# Reading an Interface: A Minibinder Against a Porin Family Protein

## The starting design and how it sits

The target was a porin family protein from Nitratireductor sp.; porins are typically barrel-shaped proteins of bacterial outer membranes. The binder was a minibinder, a small helical protein of 80 residues. Every structure and outcome below was computed by a prediction model, and none has been tested at the bench.

Target sequence: MRSLMLLFAGMLCATSAAHAADHDLSGPISPEQGKSSFSWTGAYIGATYAKNSIVDFDPTFILGPTTFTGGVQKLGVHAGYQIDMGRFSLGAEYEYMPLDMQFVDKGGIGPIPVYVEDAHALRARLGLNVDRVQIYGLAGMTYYKVNVGFADWKPNVGVGFDVAVTDHIILGAQYAHGWYNEFDGQPFEGKFDQYSVRLGYKF

Starting design: DKIDKRVDLLMDLLKGKSAKEAHHVVIFLDLSEEEREKVIKRLAKRYGVEEKRTKMALAMKPNPEYAEEAEEIKKKLEAI

Structure prediction before any mutation:
């Protein structure tokens, strides 16, 4: 009777010591392994390198109906905030793009001294989260300013993806499409397309 | 003063022209920045368009179809 109880006590102590030894052996050898998953929640800021293009048709142009085009590659900035809700993230984002995009008269001799100076985009962001990858959609309004005095807010939509290459560094690609059937009270009809790569820092 | 006189003469010489004709002619003229701003206001008012539409039209390339007409007006402006 007494020898069996000592054997059970020894076995229980050995299992407790093994459990404690496992706990002690799990010391902080890998600094990152204390985290269970990456979170998209928080503010972020970054650079946007974009290929921008516009097609603008003015059916009532004083000199006759005319199509204008433009295209530039420019470096802009973006900033936003999103909340990681598990499978989805919801956020808002601002983008500034210094276009200086010169118009060309389609079918004309060449470029004219008319520029889209810059664009300011305000967008809602909705993403699908898969580990460190997010595939997202955007919808919002962009303010375009033209050097001859035209300016307006027009709708845009976009799609893209981001990869959190570290807990803070975000690399991504995006496509955005804007359109209008009038601009600054004028019967201008047009579209704006943007393909971009992005490098961001998440706080 | 001289600028206002030239602008007044130009607007008088453009009397009776359509919006299209007047804007095409003005594109040929070498206007100073001050003259250009005054002409933009006067053209826009005459033809009932916004100033920025006139400003954009006047930034376009010259159309050779209007070159002879514009040269006649340019000579009259140079006479004062």
């Amino acid at each position: 009777m007494r020898s069996l109880m000592l054997l059970f006590a020894g076995m229980l102590c050995a299992t407790s010591a093994a459990h404690a030894a496992d706990h002690d052996l799990s010391g902080p050898i890998s600094p990152e392994q204390g985290k269970s998953s990456f979170s998209w929640t928080g503010a972020y800021i970054g650079a946007t390198y974009a290929k921008n293009s516009i097609v603008d048709f003015d059916p009532t142009f004083i000199l006759g109906p005319t199509t204008f085009t433009g295209g530039v590659q420019k470096l802009g900035v973006h900033a936003g905030y999103q909340i990681d809700m598990g499978r989805f993230s919801l956020g808002a984002e601002y983008e500034y793009m210094p276009l200086d995009m010169q118009f060309v008269d389609k079918g004309g001799i060449g470029p004219i001294p008319v520029y889209v100076e810059d664009a300011h985009a305000l967008r809602a962001r909705l993403g699908l989260n898969v580990d460190r990858v997010q595939i997202y959609g955007l919808a919002g309004m962009t303010y375009y300013k033209v050097n001859v005095g035209f300016a307006d807010w027009k709708p845009n939509v976009g799609v893209g993806f981001d990869v959190a290459v570290t807990d803070h560094i975000i690399l991504g690609a995006q496509y955005a499409h804007g359109w209008y059937n009038e601009f600054d009270g004028q019967p201008f009809e047009g579209k704006f397309d943007q393909y971009s790569v992005r490098l961001g820092y998440k706080f | 003063d001289k600028i206002d006189k030239r602008v007044d003469l130009l607007m008088d010489l453009l009397k009776g022209k359509s919006a299209k004709e007047a804007h095409h002619v003005v594109i040929f003229l070498d206007l100073s920045e001050e003259e250009r701003e005054k002409v933009i206001k006067r053209l826009a008012k005459r033809y009932g368009v916004e100033e920025k539409r006139t400003k954009m039209a006047l930034a376009m390339k010259p159309n050779p179809e209007y070159a002879e007409e514009a040269e006649e007006i340019k000579k009259k402006l140079e006479a004062i």

The starting design was modelled with two helices and the loops beside them against the target. On helix 2, binder residues Lys20, His24 and Ile27 lay against target Leu63, while His23 touched target Ile62. Helix 4 supplied the basic residues: Lys52 formed a salt bridge with target Asp184, and Arg53 formed one with target Asp58 and hydrogen bonds with Thr60 and Gln186. Just before that helix, binder Glu50 hydrogen-bonded to target Gln186.

Between these polar contacts ran a greasy strip. Binder Met56, Ala57 and Met60 packed among target residues including Phe61, Leu63, Phe68 and Val114. Beyond them, in the loop after helix 4, binder Lys61 rested on target Ile109.

Each variant below was built on the baseline, meaning the best design so far.

## The loop after helix 4 and the face of helix 2

The first variant carried one swap, K61P, in the loop after helix 4. Predicted affinity was essentially unchanged, so the baseline stayed as it was. Lys61 had packed on target Ile109; Pro61 packed on neighbouring Ile112 instead. One nonpolar contact replaced another, which may be why little changed.

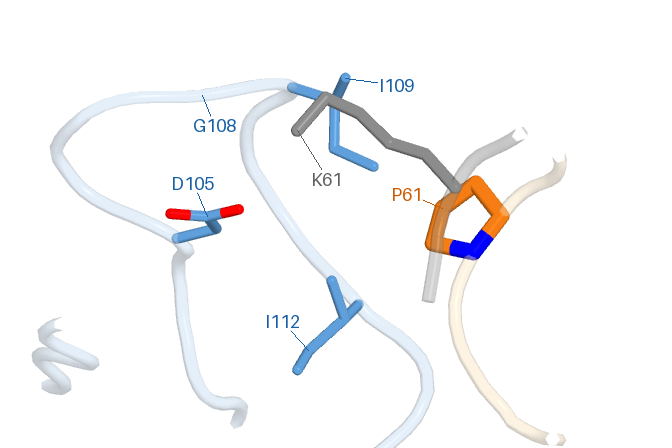
Close-up of K61P, with the old side chain in gray, the new one in orange and target residues Asp105, Gly108, Ile109 and Ile112 in blue. Each close-up shows one of several predicted models, with close polar atoms joined by dashes; the text follows the consensus of the predictions, so the two can differ.

The next variant made the swap H24R on helix 2. It was predicted to improve binding, and Arg24 became part of the baseline. The direct contacts do not explain the gain: His24 had packed on target Leu63, whereas Arg24 only grazed it. Elsewhere, binder Met56 picked up contacts with target Phe61 and Phe103, but whether the swap caused that is unclear.

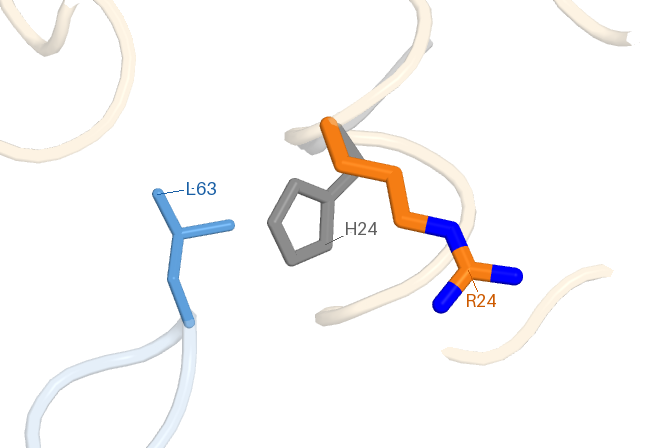
Close-up of H24R beside target residue Leu63.

## The basic pair on helix 4

K52M replaced a charged side chain with a nonpolar one on helix 4. The predicted effect was strongly negative, and Lys52 was kept. In the baseline, Lys52 packed on target Gly149 and Phe150 and formed a salt bridge with Asp184. The model found no reliable placement for the variant, so its new contacts cannot be read. A likely reason for the loss is that methionine has no charge to pair with Asp184.

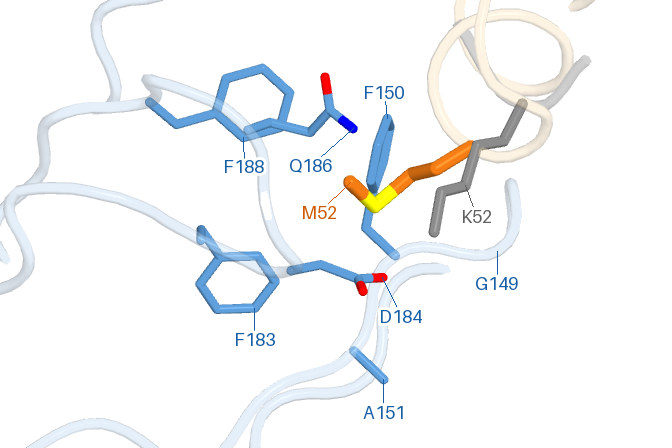
Close-up of K52M, with the variant laid onto the earlier design's pose, near target residues Gly149, Phe150, Asp184 and Gln186.

Two neighbouring swaps came together in the following variant, K52N and R53K. The pair was expected to reduce affinity, and neither was carried forward. Asn52 still packed on target Gly149 and Phe150 and hydrogen-bonded to the Gly149 backbone, but the salt bridge with Asp184 was gone. Lys53 kept the salt bridge with Asp58 and the hydrogen bonds to Thr60, yet lost the one to Gln186. The missing charge at position 52 may have contributed, though the paired swaps cannot be separated.

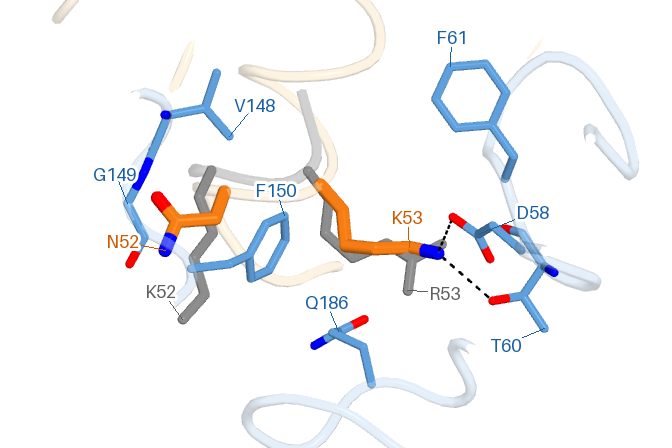
Close-up of R53K and K52N near target residues Asp58, Thr60, Gly149, Phe150 and Gln186.

Another double variant joined K52R on helix 4 with K61Y in the loop after it. Together they were predicted to enhance affinity, and both entered the baseline. Arg52 kept the salt bridge with target Asp184 and added hydrogen bonds to the backbone of Gly149 and Asp184. Tyr61 kept Lys61's hydrogen bond to the Pro111 backbone and its packing on Ile109, then spread onto Gly110, Pro111 and Ile112. Both sites gained contacts, so the improvement cannot be assigned to either one.

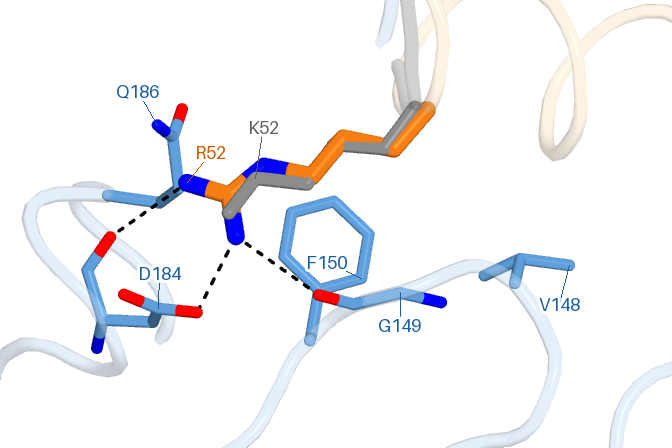
Close-up of K52R near target residues Val148, Gly149, Phe150, Asp184 and Gln186.

R53E reversed the charge next door on helix 4. Predicted affinity fell, and Arg53 stayed. Arg53 had held a salt bridge with target Asp58, hydrogen bonds to Thr60 and Gln186, and packing on Phe150 and Phe188. Glu53 kept only packing on Gln186. A plausible reason is that a negative side chain is poorly suited to a place beside the negative Asp58.

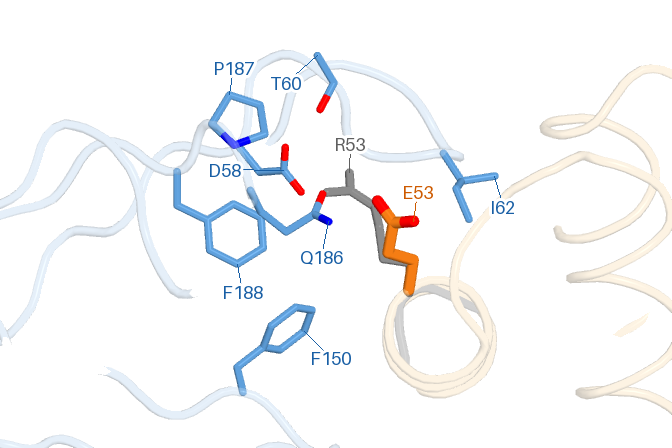
Close-up of R53E near target residues Asp58, Thr60, Phe150, Gln186 and Phe188.

## The loop before helix 4 and the helix's greasy centre

In the loop leading into helix 4, E50P was the only swap in its variant. It was predicted to impair binding severely, so Glu50 remained. Glu50 had hydrogen-bonded to target Gln186; Pro50 made only slight contact there. Nearby, binder Arg52 lost its hydrogen bond to the Gly149 backbone. Proline's side chain cannot form hydrogen bonds, which probably accounts for part of the damage.

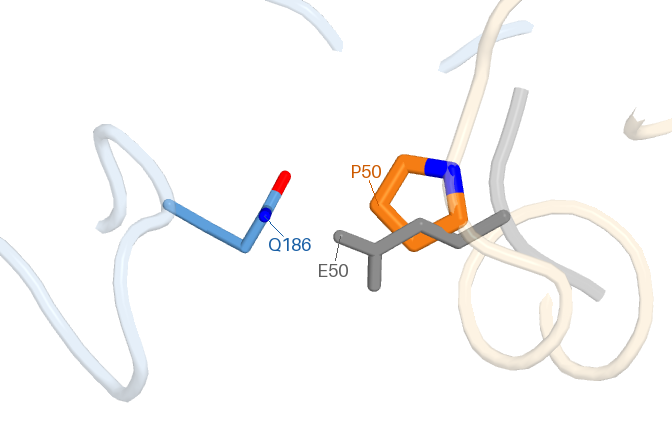
Close-up of E50P beside target residue Gln186.

M56V shortened a nonpolar side chain in the middle of helix 4. The predicted effect was positive, and Val56 joined the baseline. Met56 had packed on target Phe61, Phe68, Phe103 and Val114. Val56 kept Phe61 and Val114, gave up the other two, and touched Val148. The contact list does not account for the gain; it shows only that the smaller side chain stayed in nonpolar surroundings.

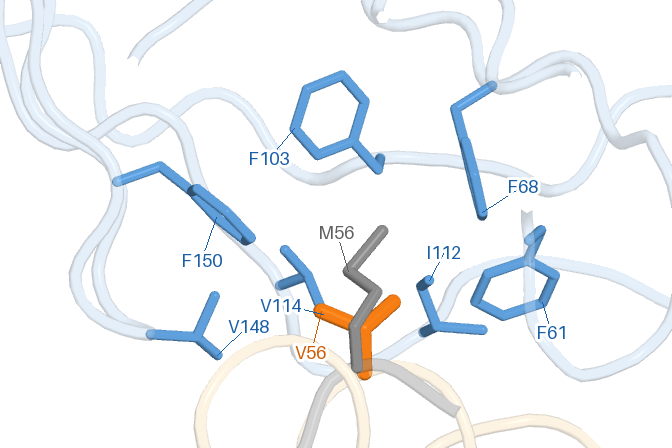
Close-up of M56V among target residues Phe61, Phe68, Phe103, Val114 and Val148.

## Paired swaps across the helices and loops

The next variant combined R24E on helix 2 with E50F in the loop before helix 4. Predicted affinity dropped, and the baseline held. Arg24 had by then been modelled with a hydrogen bond to the backbone of target Leu63 as well as packing on it; Glu24 kept only the packing. Phe50 packed on target Gln186 but lost Glu50's hydrogen bond. Each swap cost a polar contact, and either loss, or both, could lie behind the result.

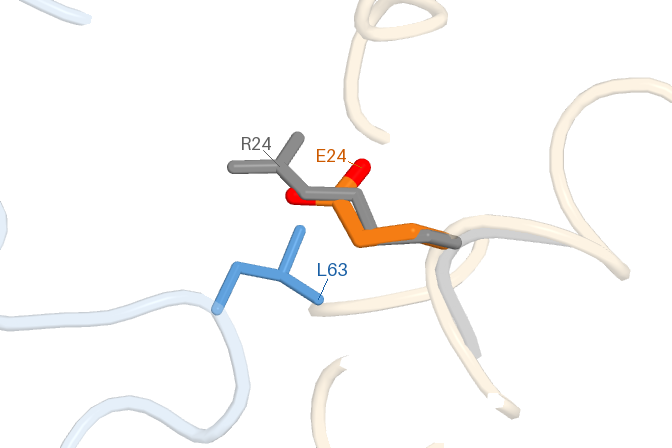
Close-up of R24E beside target residue Leu63.

R52L and Y61N were tried together, one on helix 4 and one in the loop after it. The variant was expected to reduce affinity greatly, and both swaps were dropped. Arg52 had bridged to target Asp184, and Tyr61 had covered the stretch from Ile109 to Ile112. No dependable pose emerged to show what replaced those contacts. Leucine's lack of charge is a reasonable suspect, but the pair leaves the cause open.

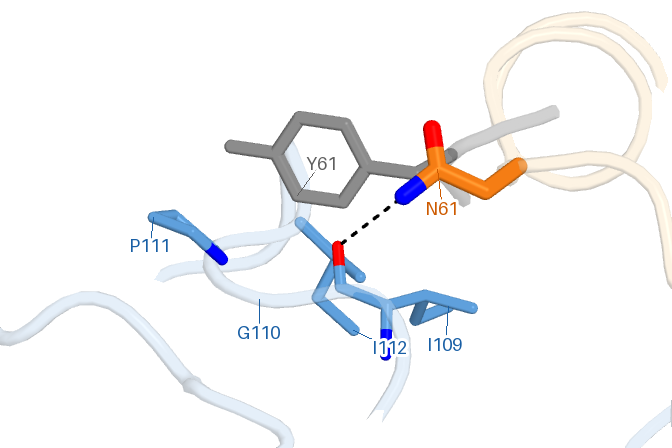
Close-up of Y61N near target residues Ile109, Gly110, Pro111 and Ile112.

R52L appeared again, this time with A59T, also on helix 4. Once more the predicted effect was heavily negative, and the baseline was unchanged. Ala59 had packed on target Pro113, while Arg52 had its salt bridge and backbone hydrogen bonds. The model could not place this variant dependably either. The loss again fits an uncharged residue facing Asp184, although A59T may have played a part.

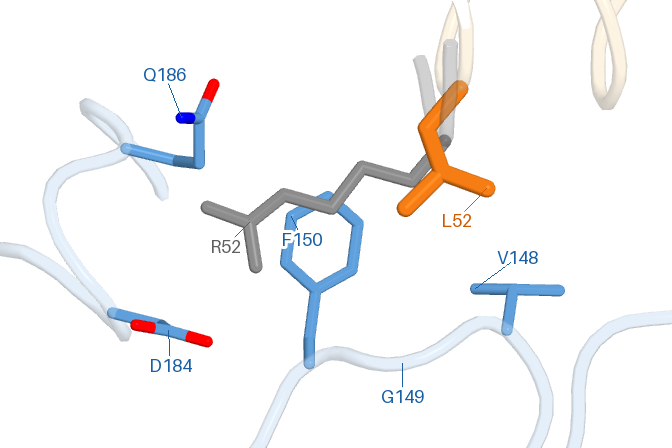
Close-up of R52L near target residues Val148, Gly149, Phe150, Asp184 and Gln186.

A further pair put K20R on helix 2 and R52H on helix 4. Binding was predicted to be badly impaired, and neither swap was kept. Lys20 had packed on target Leu63, and K20R preserved its positive charge. Histidine is smaller than arginine and usually carries little charge at neutral pH, so it may have served Asp184 poorly. With no trustworthy pose and two swaps, that remains an inference.

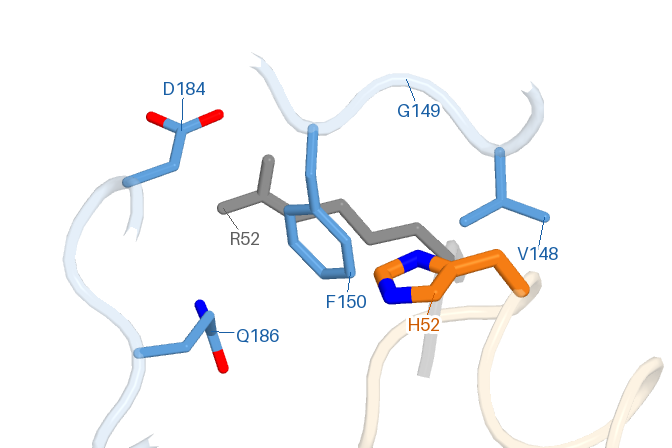
Close-up of R52H near target residues Val148, Gly149, Phe150, Asp184 and Gln186.

## Arg53 and the flanking loops

R53M removed the charge at position 53 on helix 4 without reversing it. Predicted affinity stayed about level, and Arg53 was retained. The salt bridge with target Asp58 and the hydrogen bonds to Thr60 and Gln186 disappeared, but Met53 packed on Phe61, Phe150, Gln186 and Phe188. Those largely nonpolar contacts may have offset the lost polar ones.

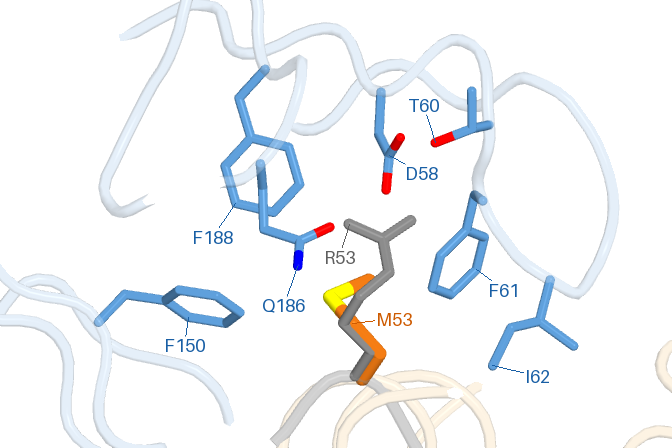
Close-up of R53M near target residues Asp58, Thr60, Phe61, Phe150, Gln186 and Phe188.

Y61H exchanged one ring for another in the loop after helix 4. It brought no clear change in predicted affinity, so Tyr61 stayed. His61 packed only on target Ile109, having lost Tyr61's packing on Gly110, Pro111 and Ile112, but it hydrogen-bonded to the backbone of Gly110 and Pro111. The added polar contact may have balanced the reduced packing.

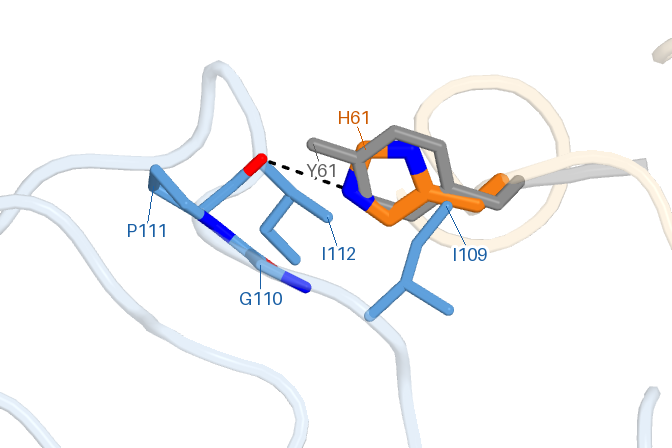
Close-up of Y61H near target residues Ile109, Gly110, Pro111 and Ile112.

A19T on helix 2 and E50N in the loop before helix 4 formed another pair. Together they were predicted to impair binding, and the baseline stood. Residue 19 made only marginal contact with target Ile62 before and after. Asn50 lost the hydrogen bond to Gln186, and Arg52 lost its bond to the Asp184 backbone. Asparagine is shorter than glutamate, which may explain the weaker reach, but the pair does not isolate position 50.

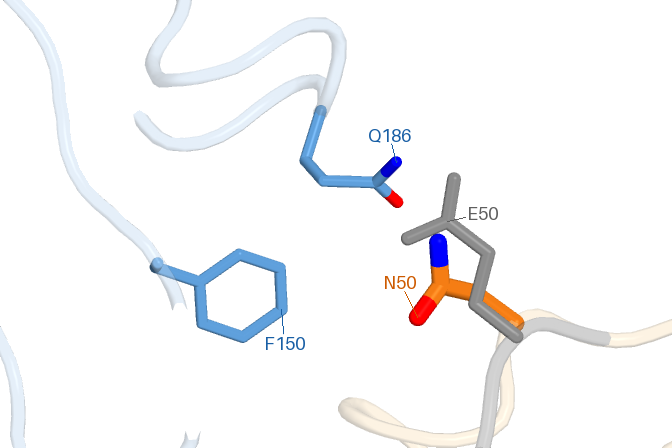
Close-up of E50N near target residues Phe150 and Gln186.

## The final design

The best design overall was the baseline carrying H24R, K52R, K61Y and M56V. Its predicted affinity was far above that of the starting design.

Final design: DKIDKRVDLLMDLLKGKSAKEAHRVVIFLDLSEEEREKVIKRLAKRYGVEERRTKVALAMYPNPEYAEEAEEIKKKLEAI

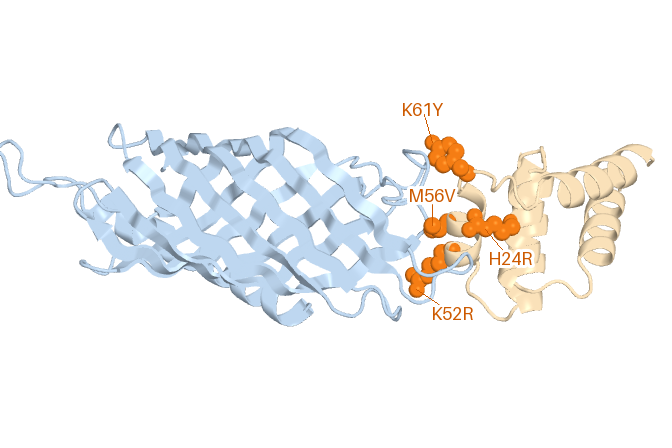
The whole final complex, with the target in pale blue, the binder in pale orange and the side chains that differ from the start as orange spheres.

## What this target wants from a binder

The predictions favor a basic residue at position 52, facing target Asp184. Methionine alone was severely harmful there, and every variant with asparagine, leucine or histidine also fell, though each of those carried a second swap. Arginine arrived alongside K61Y, so its advantage over lysine is unproven.

Position 50 favors glutamate, which can hydrogen-bond to target Gln186. Proline is the clearest choice to avoid; phenylalanine and asparagine also appeared in weaker variants, but never alone. At position 53, near target Asp58, the predictions warn against negative charge. They do not demand a positive one, since methionine did about as well as arginine.

The middle of helix 4 suits nonpolar side chains. Valine was favored over methionine at position 56, beside target Phe61 and Val114, while Ala57 and Met60 completed the greasy strip and were never varied. On helix 2, arginine was favored over histidine at position 24, near target Leu63; glutamate there remains doubtful because it was tested only with E50F.

Position 61 looks more forgiving. Proline matched lysine, and histidine matched tyrosine, so several side chains seem able to rest against target Ile109 and its neighbours. The broad lesson is to match charge at the acidic spots, keep the centre nonpolar, and judge a swap by its predicted effect as well as its contacts.